The target is the phosphatase-like domain-containing protein of the beta-lactamase hydrolase-like type from Alphaproteobacteria.

Target sequence: MQDTVEINDRFTVAKFAPDAEQVRRAAREGFRSIINMQTGNEEKKLGMQPEEEGIVAGEAGLTYLHYPVDADQLSDALVDLFRRKALELPSPVLAHCASGKRASAMVMMHVACEEGMGGDTVIAKAEEMGFECDTPELEKFVKDYVSNRNDRG

Starting minibinder sequence: MLLVEYTAKNGVEVRLELNEDGSIAVYLRSGTPIPVIILTKEELREDFGLVMRQYMTPEEIAEVVRRALERA

A model of the two together, with the target as the first chain:
């Protein structure tokens, strides 16, 4: 599927909000789960409302998680809960929001903590994969979250 | 089993249902068949607000949790 980035063998991030056919295609390509991180109030130019996506995903045999993320309201607790729910999903997982920025930040924090990456390492890998933190505040949050969980950093 | 049906001040409808395994399914609109998220009872107590604070006030969140836990 174009405009996706495989983060590791369990998680792939889409740089778009999928339409119904793209959700069905993800199932045919072997994804077992889809995570939608758009909020319910977002303007959806390329995708479906989260409830509609969930129906399409369920019909295609995907496990569906709607986990709304507003980048201006990140907290450690929000990421901690995300990570617990992400561990419950059958792999491989396709994660998305509108453009991939929120989804990549969340997935990269999860993967970094599972794999023992330091905060500087996770930022460098995100940039290498084409996921830039838009603001110094987001970059700091990601680095701090990861560093606090991986004591060696 | 239906635990709570609640309409927030901004018009968002929230419905919580108890699954047979003891988990709680959270729905954003009445009548939709797909939950937003499925929580354990502990996660309902501790974390429901993290998911729902974009839609509900802290007071509304606390009220929904209180009602749901009374029935669960």
């Amino acid at each position: 599927m174009q405009d996706t980035v495989e983060i590791n063998d369990r998680f792939t991030v889409a740089k778009f909000a999928p339409d119904a056919e793209q959700v069905r295609r993800a199932a045919r390509e072997g994804f077992r789960s889809i995570i939608n991180m758009q909020t319910g109030n977002e303007e959806k130019k390329l995708g479906m409302q989260p409830e509609e996506e969930g129906i399409v995903a369920g019909e295609a045999g995907l496990t569906y998680l709607h986990y709304p993320v507003d980048a201006d309201q990140l907290s450690d607790a929000l990421v901690d809960l995300f990570r617990r729910k992400a561990l419950e999903l059958p792999s491989p997982v396709l994660a998305h929001c509108a453009s991939g920025k929120r989804a990549s930040a969340m997935v990269m924090m999860h993967v970094a903590c599972e794999e023992g990456m330091g905060g500087d390492t996770v930022i460098a890998k995100a940039e290498e994969m084409g996921f830039e933190c838009d603001t110094p505040e987001l970059e700091k949050f990601v680095k701090d979250y990861v560093s606090n969980r991986n004591d060696r950093g | 089993m239906l635990l709570v049906e609640y309409t927030a001040k901004n018009g968002v409808e929230v419905r919580l249902e108890l699954n047979e395994d003891g988990s709680i399914a959270v729905y954003l609109r009445s009548g939709t068949p797909i939950p937003v998220i499925i929580l354990t009872k502990e996660e309902l107590r501790e974390d429901f607000g993290l998911v729902m604070r974009q839609y509900m006030t802290p007071e509304e969140i606390a009220e929904v949790v209180r009602r749901a836990l009374e029935r669960a």

All structures here are computer models, and the effects on binding are predictions that have not been tested in the lab.

## Variant 1: I34T and L50W

With the starting design as the parent, I34T plus L50W is predicted to be very harmful. The binder's I34 sits in a loop against target G54 and I55, while L50, on its first helix, rests on target A77 and L78. Threonine is more polar and tryptophan much bulkier, so either could spoil a nonpolar fit. The variant cannot be placed reliably on the target, leaving its new contacts unknown.

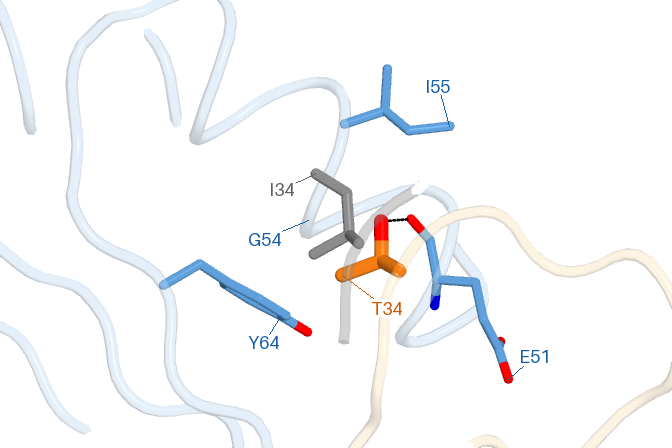
I34T near target E51, G54, I55 and Y64, with the old side chain gray, the new one orange and target residues blue. The close-ups each come from a single predicted structure, whose polar contacts are dashed; a bond that most other predictions lack is treated as absent in the text.

## Variant 2: P33W and I37W

P33W with I37W is also predicted to do great harm. In the parent, loop residue P33 touches target I55, and I37, on the fourth strand, lies against target L65 and Y67. No dependable binding arrangement emerges, perhaps because one or both sites lack room for tryptophan.

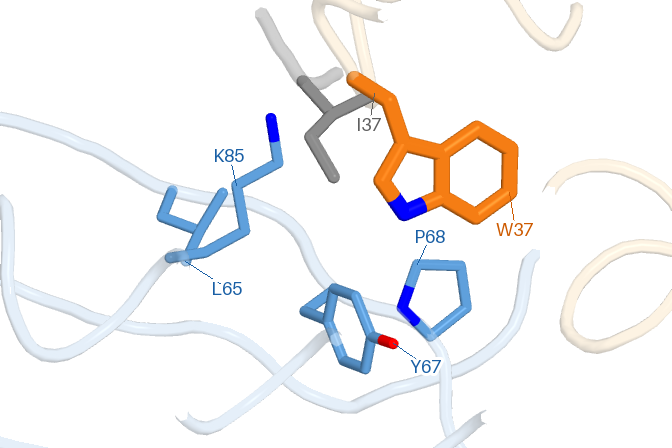
I37W beside target L65, Y67, P68 and K85.

## Variant 3: D47I and L50W

The helix mutations D47I and L50W are predicted to be strongly harmful. The parent's D47 leans on target L81 and forms a salt bridge with target R84, which isoleucine cannot do. Tryptophan may again crowd target A77 and L78, though the modeled complex is too uncertain to tell.

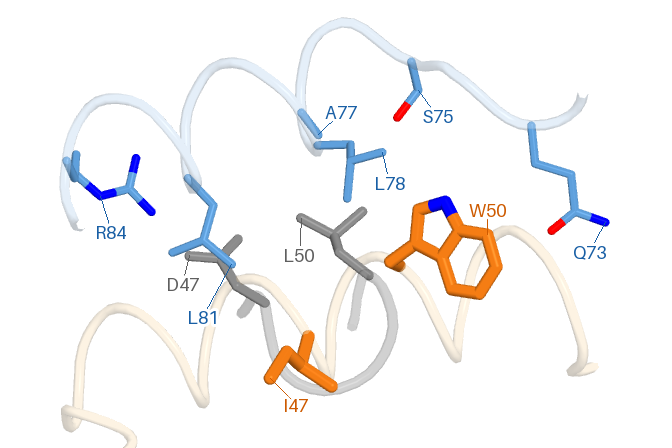
L50W and D47I laid onto the parent's pose, near target A77, L78, L81 and R84.

## Variant 4: E43M and R53M

Combining E43M and R53M is predicted to be harmful. On the binder's first helix, E43 touches target L81 and forms salt bridges with R84 and K85, while R53 hydrogen-bonds to the backbone of target Q73. Methionine can replace none of these polar interactions, a plausible reason why the variant has no clear placement.

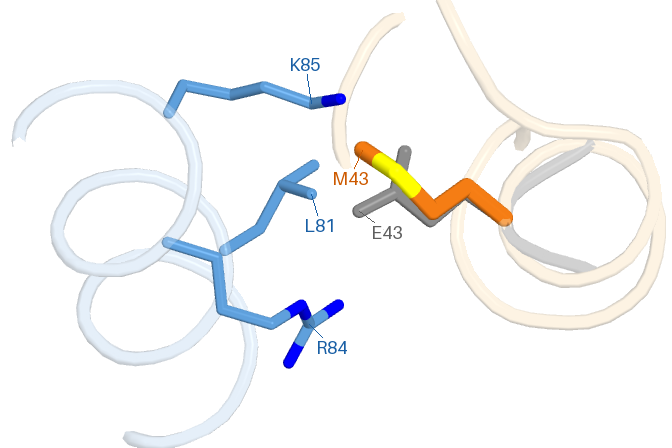
E43M superimposed on the parent's pose, with target L81, R84 and K85.

## Variant 5: I37W and E43Q

The prediction for I37W with E43Q is severe harm. Glutamine removes a negative charge near target E88, but the binder needs that charge for its salt bridges to target R84 and K85. Extra bulk against target L65 and Y67 could also be responsible, and there is no trustworthy structure to check.

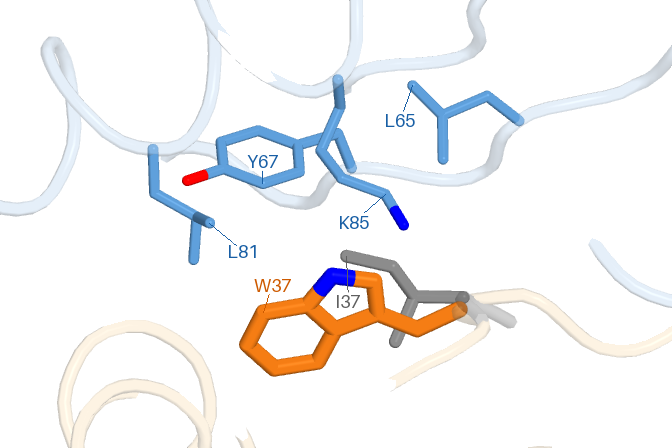
I37W with target L65, Y67, L81 and K85.

## Variant 6: E43R and Y55F

Together, E43R and Y55F are expected to be harmful. Arginine brings positive charge to a position facing the target's positive R84 and K85. Phenylalanine lacks the hydroxyl with which the binder's loop residue Y55 bonds to the backbone of target G40. Either could explain why the modeled binding mode becomes uncertain.

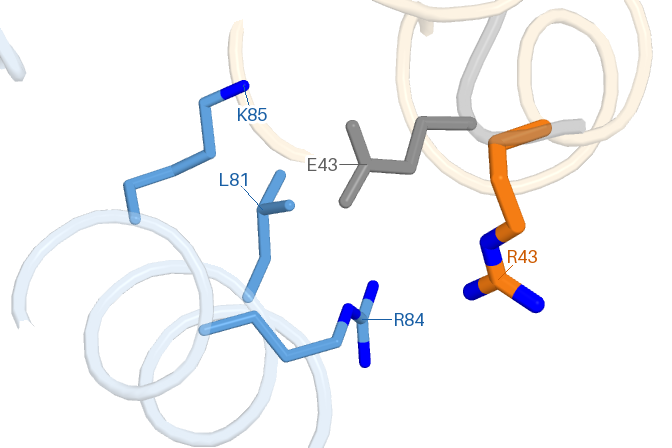
E43R near target L81, R84 and K85.

## Variant 7: T32Y and I37M

T32Y with I37M is predicted to be harmless, leaving binding about unchanged. In the binder's loop, T32 touches target E51, and tyrosine extends that contact to E52 and I55. M37 keeps isoleucine's contacts with target L65 and Y67, suggesting that a flexible nonpolar chain fits there. Binder V51 also meets target P68, but the added contacts bring no clear advantage, and the parent stays.

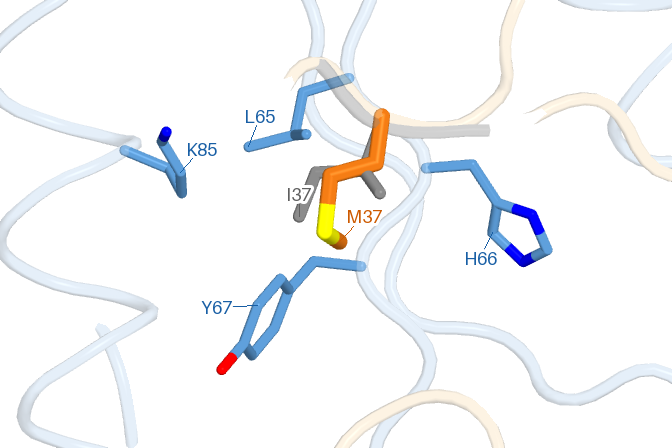
I37M alongside target L65, H66, Y67 and K85.

## Variant 8: E43Q and L50E

Pairing E43Q with L50E is predicted to be highly harmful. The binder gives up the charge that pairs with target R84 and K85, and gains one where leucine covered target A77 and L78. Burying glutamate on that nonpolar patch would probably be costly, although the model offers no reliable view of it.

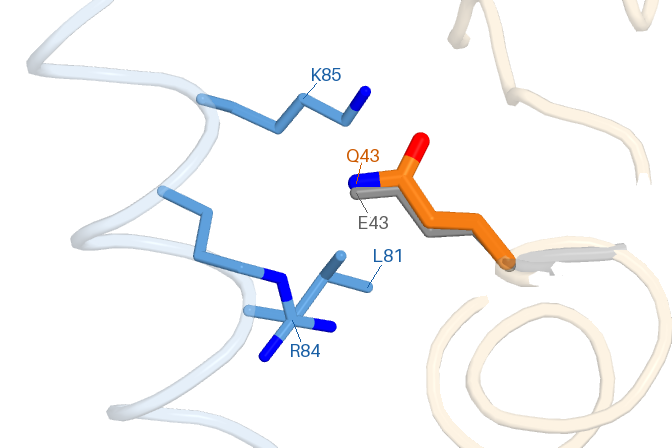
E43Q overlaid on the parent's pose, next to target L81, R84 and K85.

## Variant 9: L28M and L39F

L28M and L39F come out as harmless, with much the same predicted binding. L28, on the binder's third strand, only grazes target E51, and methionine finds no lasting contact. On the fourth strand, L39 brushes target K85, whereas F39 settles against L81. Binder V51 and Y55 also gain packing against target P68 and G40, respectively. These additions seem to count for little, and neither mutation is kept.

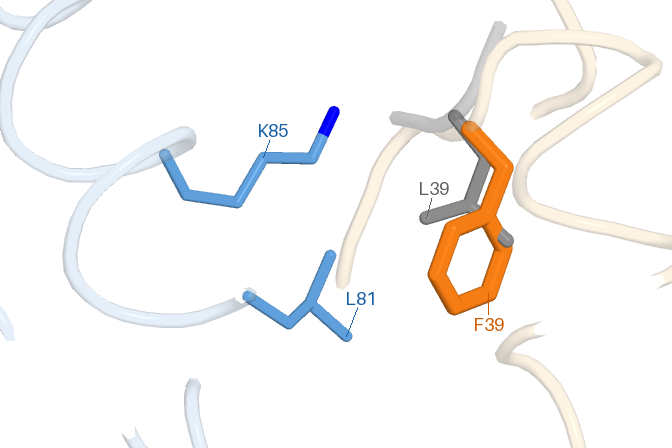
L39F beside target L81 and K85.

## Variant 10: T32R and Y55S

A harmful effect is predicted for T32R with Y55S. Arginine might seem a good partner for target E51, which T32 touches, but serine is probably too short to reproduce tyrosine's bond to the target G40 backbone. The complex is poorly defined, and the two effects cannot be separated.

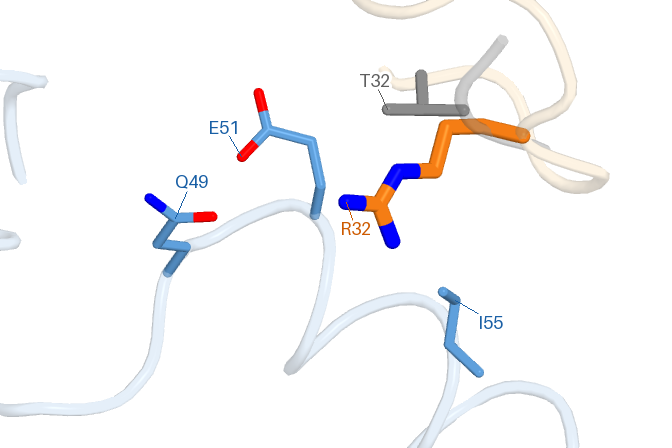
T32R near target Q49, E51 and I55.

## Variant 11: L28K and T32N

L28K with T32N is predicted to be very helpful. Where leucine hardly reached target E51, K28 lies against it and forms salt bridges with the target's E43 and E51. N32 only skims target E51 and I55, giving up threonine's firmer contact. Elsewhere, binder Y55 now rests against target G40 and E43 and hydrogen-bonds to the latter.

Matching a positive charge to this acidic patch is the likeliest explanation, though neither mutation is tested alone. This variant becomes the parent.

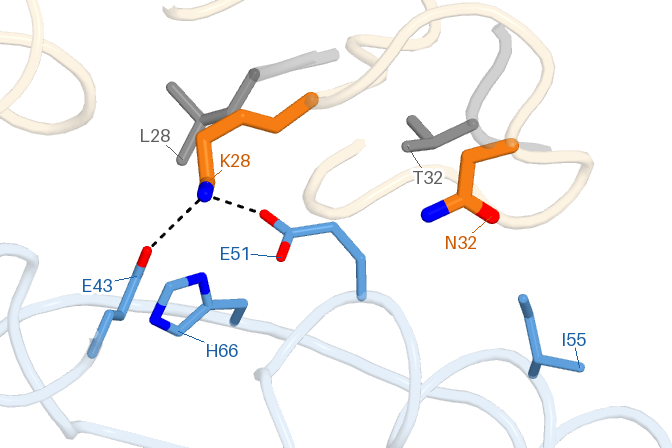
L28K and T32N with target E43, E51, I55 and H66.

## Variant 12: E43L and L50I

On the new parent, E43L plus L50I is predicted to be very harmful. Leucine might preserve binder E43's packing against target L81 and K85, but cannot form its salt bridges to R84 and K85. Isoleucine branches closer to the backbone than leucine and may fit target A77 and L78 less well. No convincing complex is available to confirm either idea.

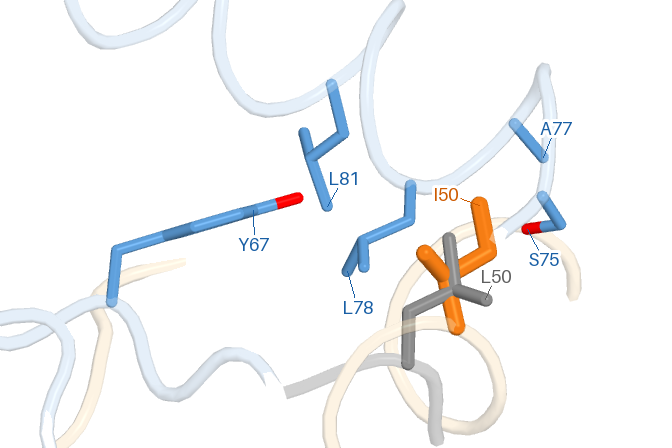
L50I among target Y67, S75, A77, L78 and L81.

## Variant 13: L50F and Y55Q

L50F and Y55Q together are expected to do serious harm. Phenylalanine puts a rigid ring where leucine fits target A77 and L78. Glutamine removes the tyrosine that both lies against and hydrogen-bonds to target G40 and E43. The binder's position becomes uncertain, possibly because both sites are sensitive to shape.

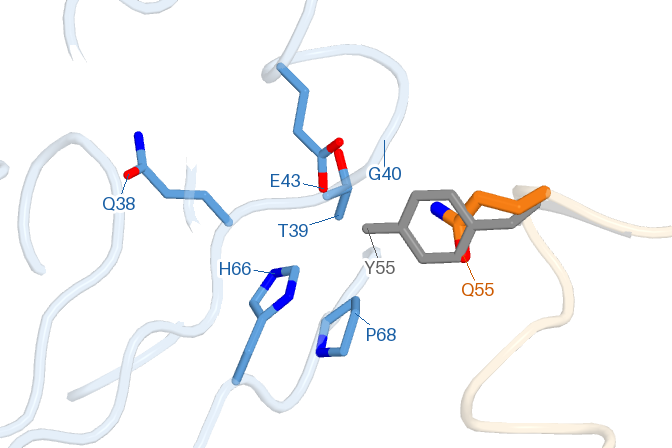
Y55Q laid onto the parent's pose, near target T39, G40, E43, H66 and P68.

## Variant 14: N32R and R53L

N32R with R53L is predicted to be strongly harmful. Neither new side chain holds a steady contact with the target. N32 had little to lose, but replacing R53 removes the hydrogen bond to the target Q73 backbone, and binder I34 also loses its contact with target I55. These losses may explain the result, and R32 finds no salt bridge with target E51 to offset them.

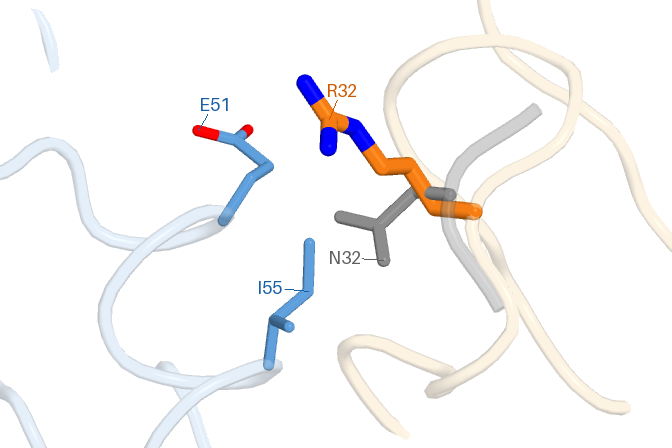
N32R beside target E51 and I55.

## Variant 15: I37Y and L50R

For I37Y with L50R, the predicted effect is very harmful. The parent's I37 nestles against target L65, Y67 and K85, where tyrosine, like tryptophan, may be too large. Arginine brings a charge to the nonpolar patch at target A77 and L78. Both readings rest on the parent, since the variant cannot be positioned with confidence.

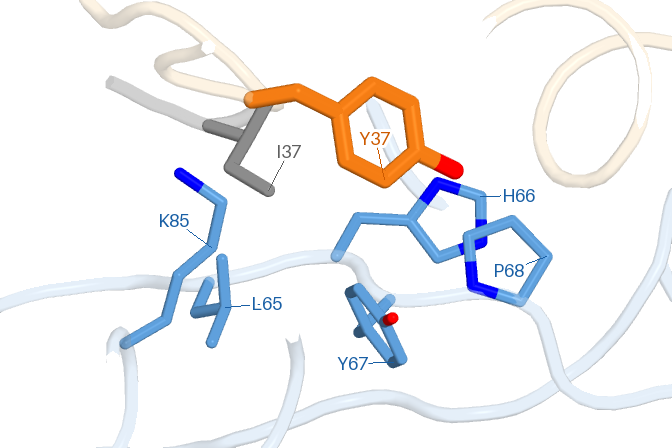
I37Y near target L65, H66, Y67, P68 and K85.

## Variant 16: R29G and Q54Y

The loop mutations R29G and Q54Y are predicted to be helpful. In this parent, R29 touches target E51 without the salt bridge it made in the starting design, so losing that contact to glycine may cost little. Q54 touches target T39 and bonds to the G40 backbone. Y54 gives up that bond but spreads across target T39, P68 and D70.

Binder V51 and Y55 also gain contacts with target Y67 and H66, respectively. Broader packing plausibly drives the gain, though glycine's flexibility could contribute. Both mutations pass into the next parent.

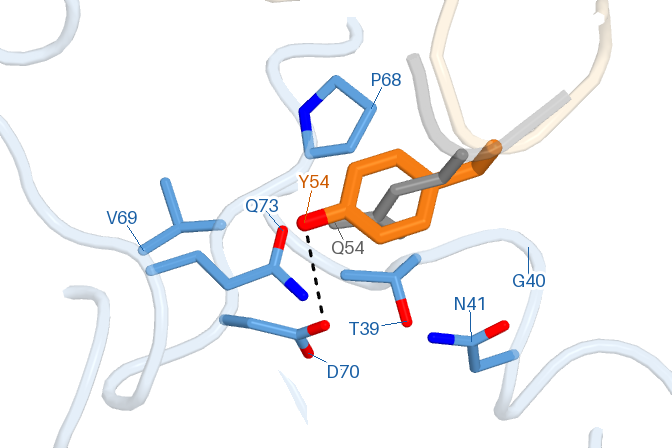
Q54Y with target T39, G40, P68, V69 and D70.

## Variant 17: V36M and D47N

V36M with D47N is predicted to be helpful as well. On the binder's fourth strand, M36 retains valine's backbone hydrogen bond and packing with target H66, and its longer side chain also reaches P68. N47 stays against target L81 and trades the salt bridge with R84 for a hydrogen bond. This suggests that a polar group can suffice at position 47, although each mutation's share is unknown. Both are kept.

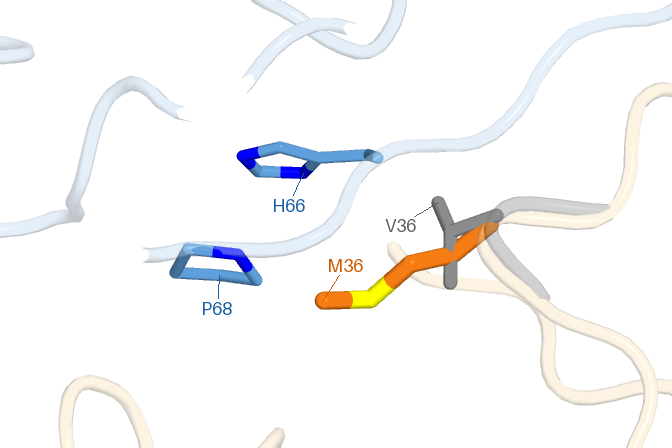
V36M beside target H66 and P68.

## The final design

Variant 17 is the best design overall, carrying L28K, R29G, T32N, V36M, D47N and Q54Y. It is predicted to bind far better than the starting design, and its interface is modeled with confidence.

Final sequence: MLLVEYTAKNGVEVRLELNEDGSIAVYKGSGNPIPMIILTKEELRENFGLVMRYYMTPEEIAEVVRRALERA

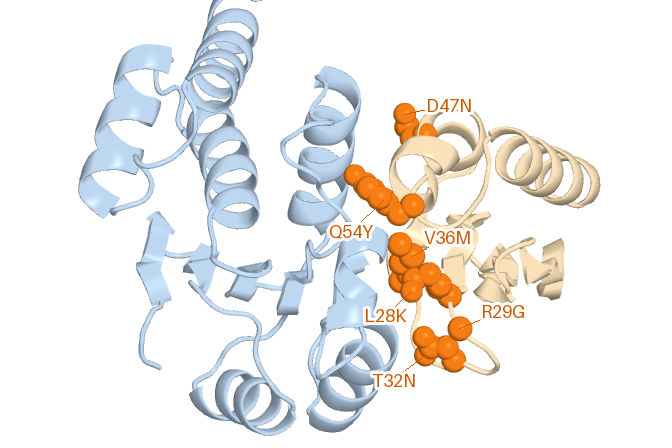
The final complex, with the target pale blue, the binder pale orange and side chains that differ from the start as orange spheres.

## What this target wants from a binder

The predictions favor a binder strand held by backbone hydrogen bonds, from position 36 to target H66 and from 38 to target K85. Its side chains do best as medium-sized nonpolar residues: methionine at 36 reaching target P68, and isoleucine or methionine at 37 against target L65 and Y67. Just before the strand, binder P33 and I34 cover the area around target I55.

Along the binder's helix, they favor glutamate at 43 facing target R84 and K85, asparagine or aspartate at 47 for R84, leucine at 50 on A77 and L78, and arginine at 53 for the Q73 backbone. In the following loop, the preferred residues are tyrosine at 54, across target T39, P68 and D70, and tyrosine at 55, bonding to target G40 and E43. Lysine at 28, facing the target's acidic E43 and E51, accompanies the largest predicted gain.

The predictions argue against large aromatics at binder position 37, replacing L50, removing the negative charge at 43, and giving up the hydrogen bonds of R53 or Y55. Because the mutations all come in pairs, these warnings reflect recurring patterns, and the effect of any single change remains an inference.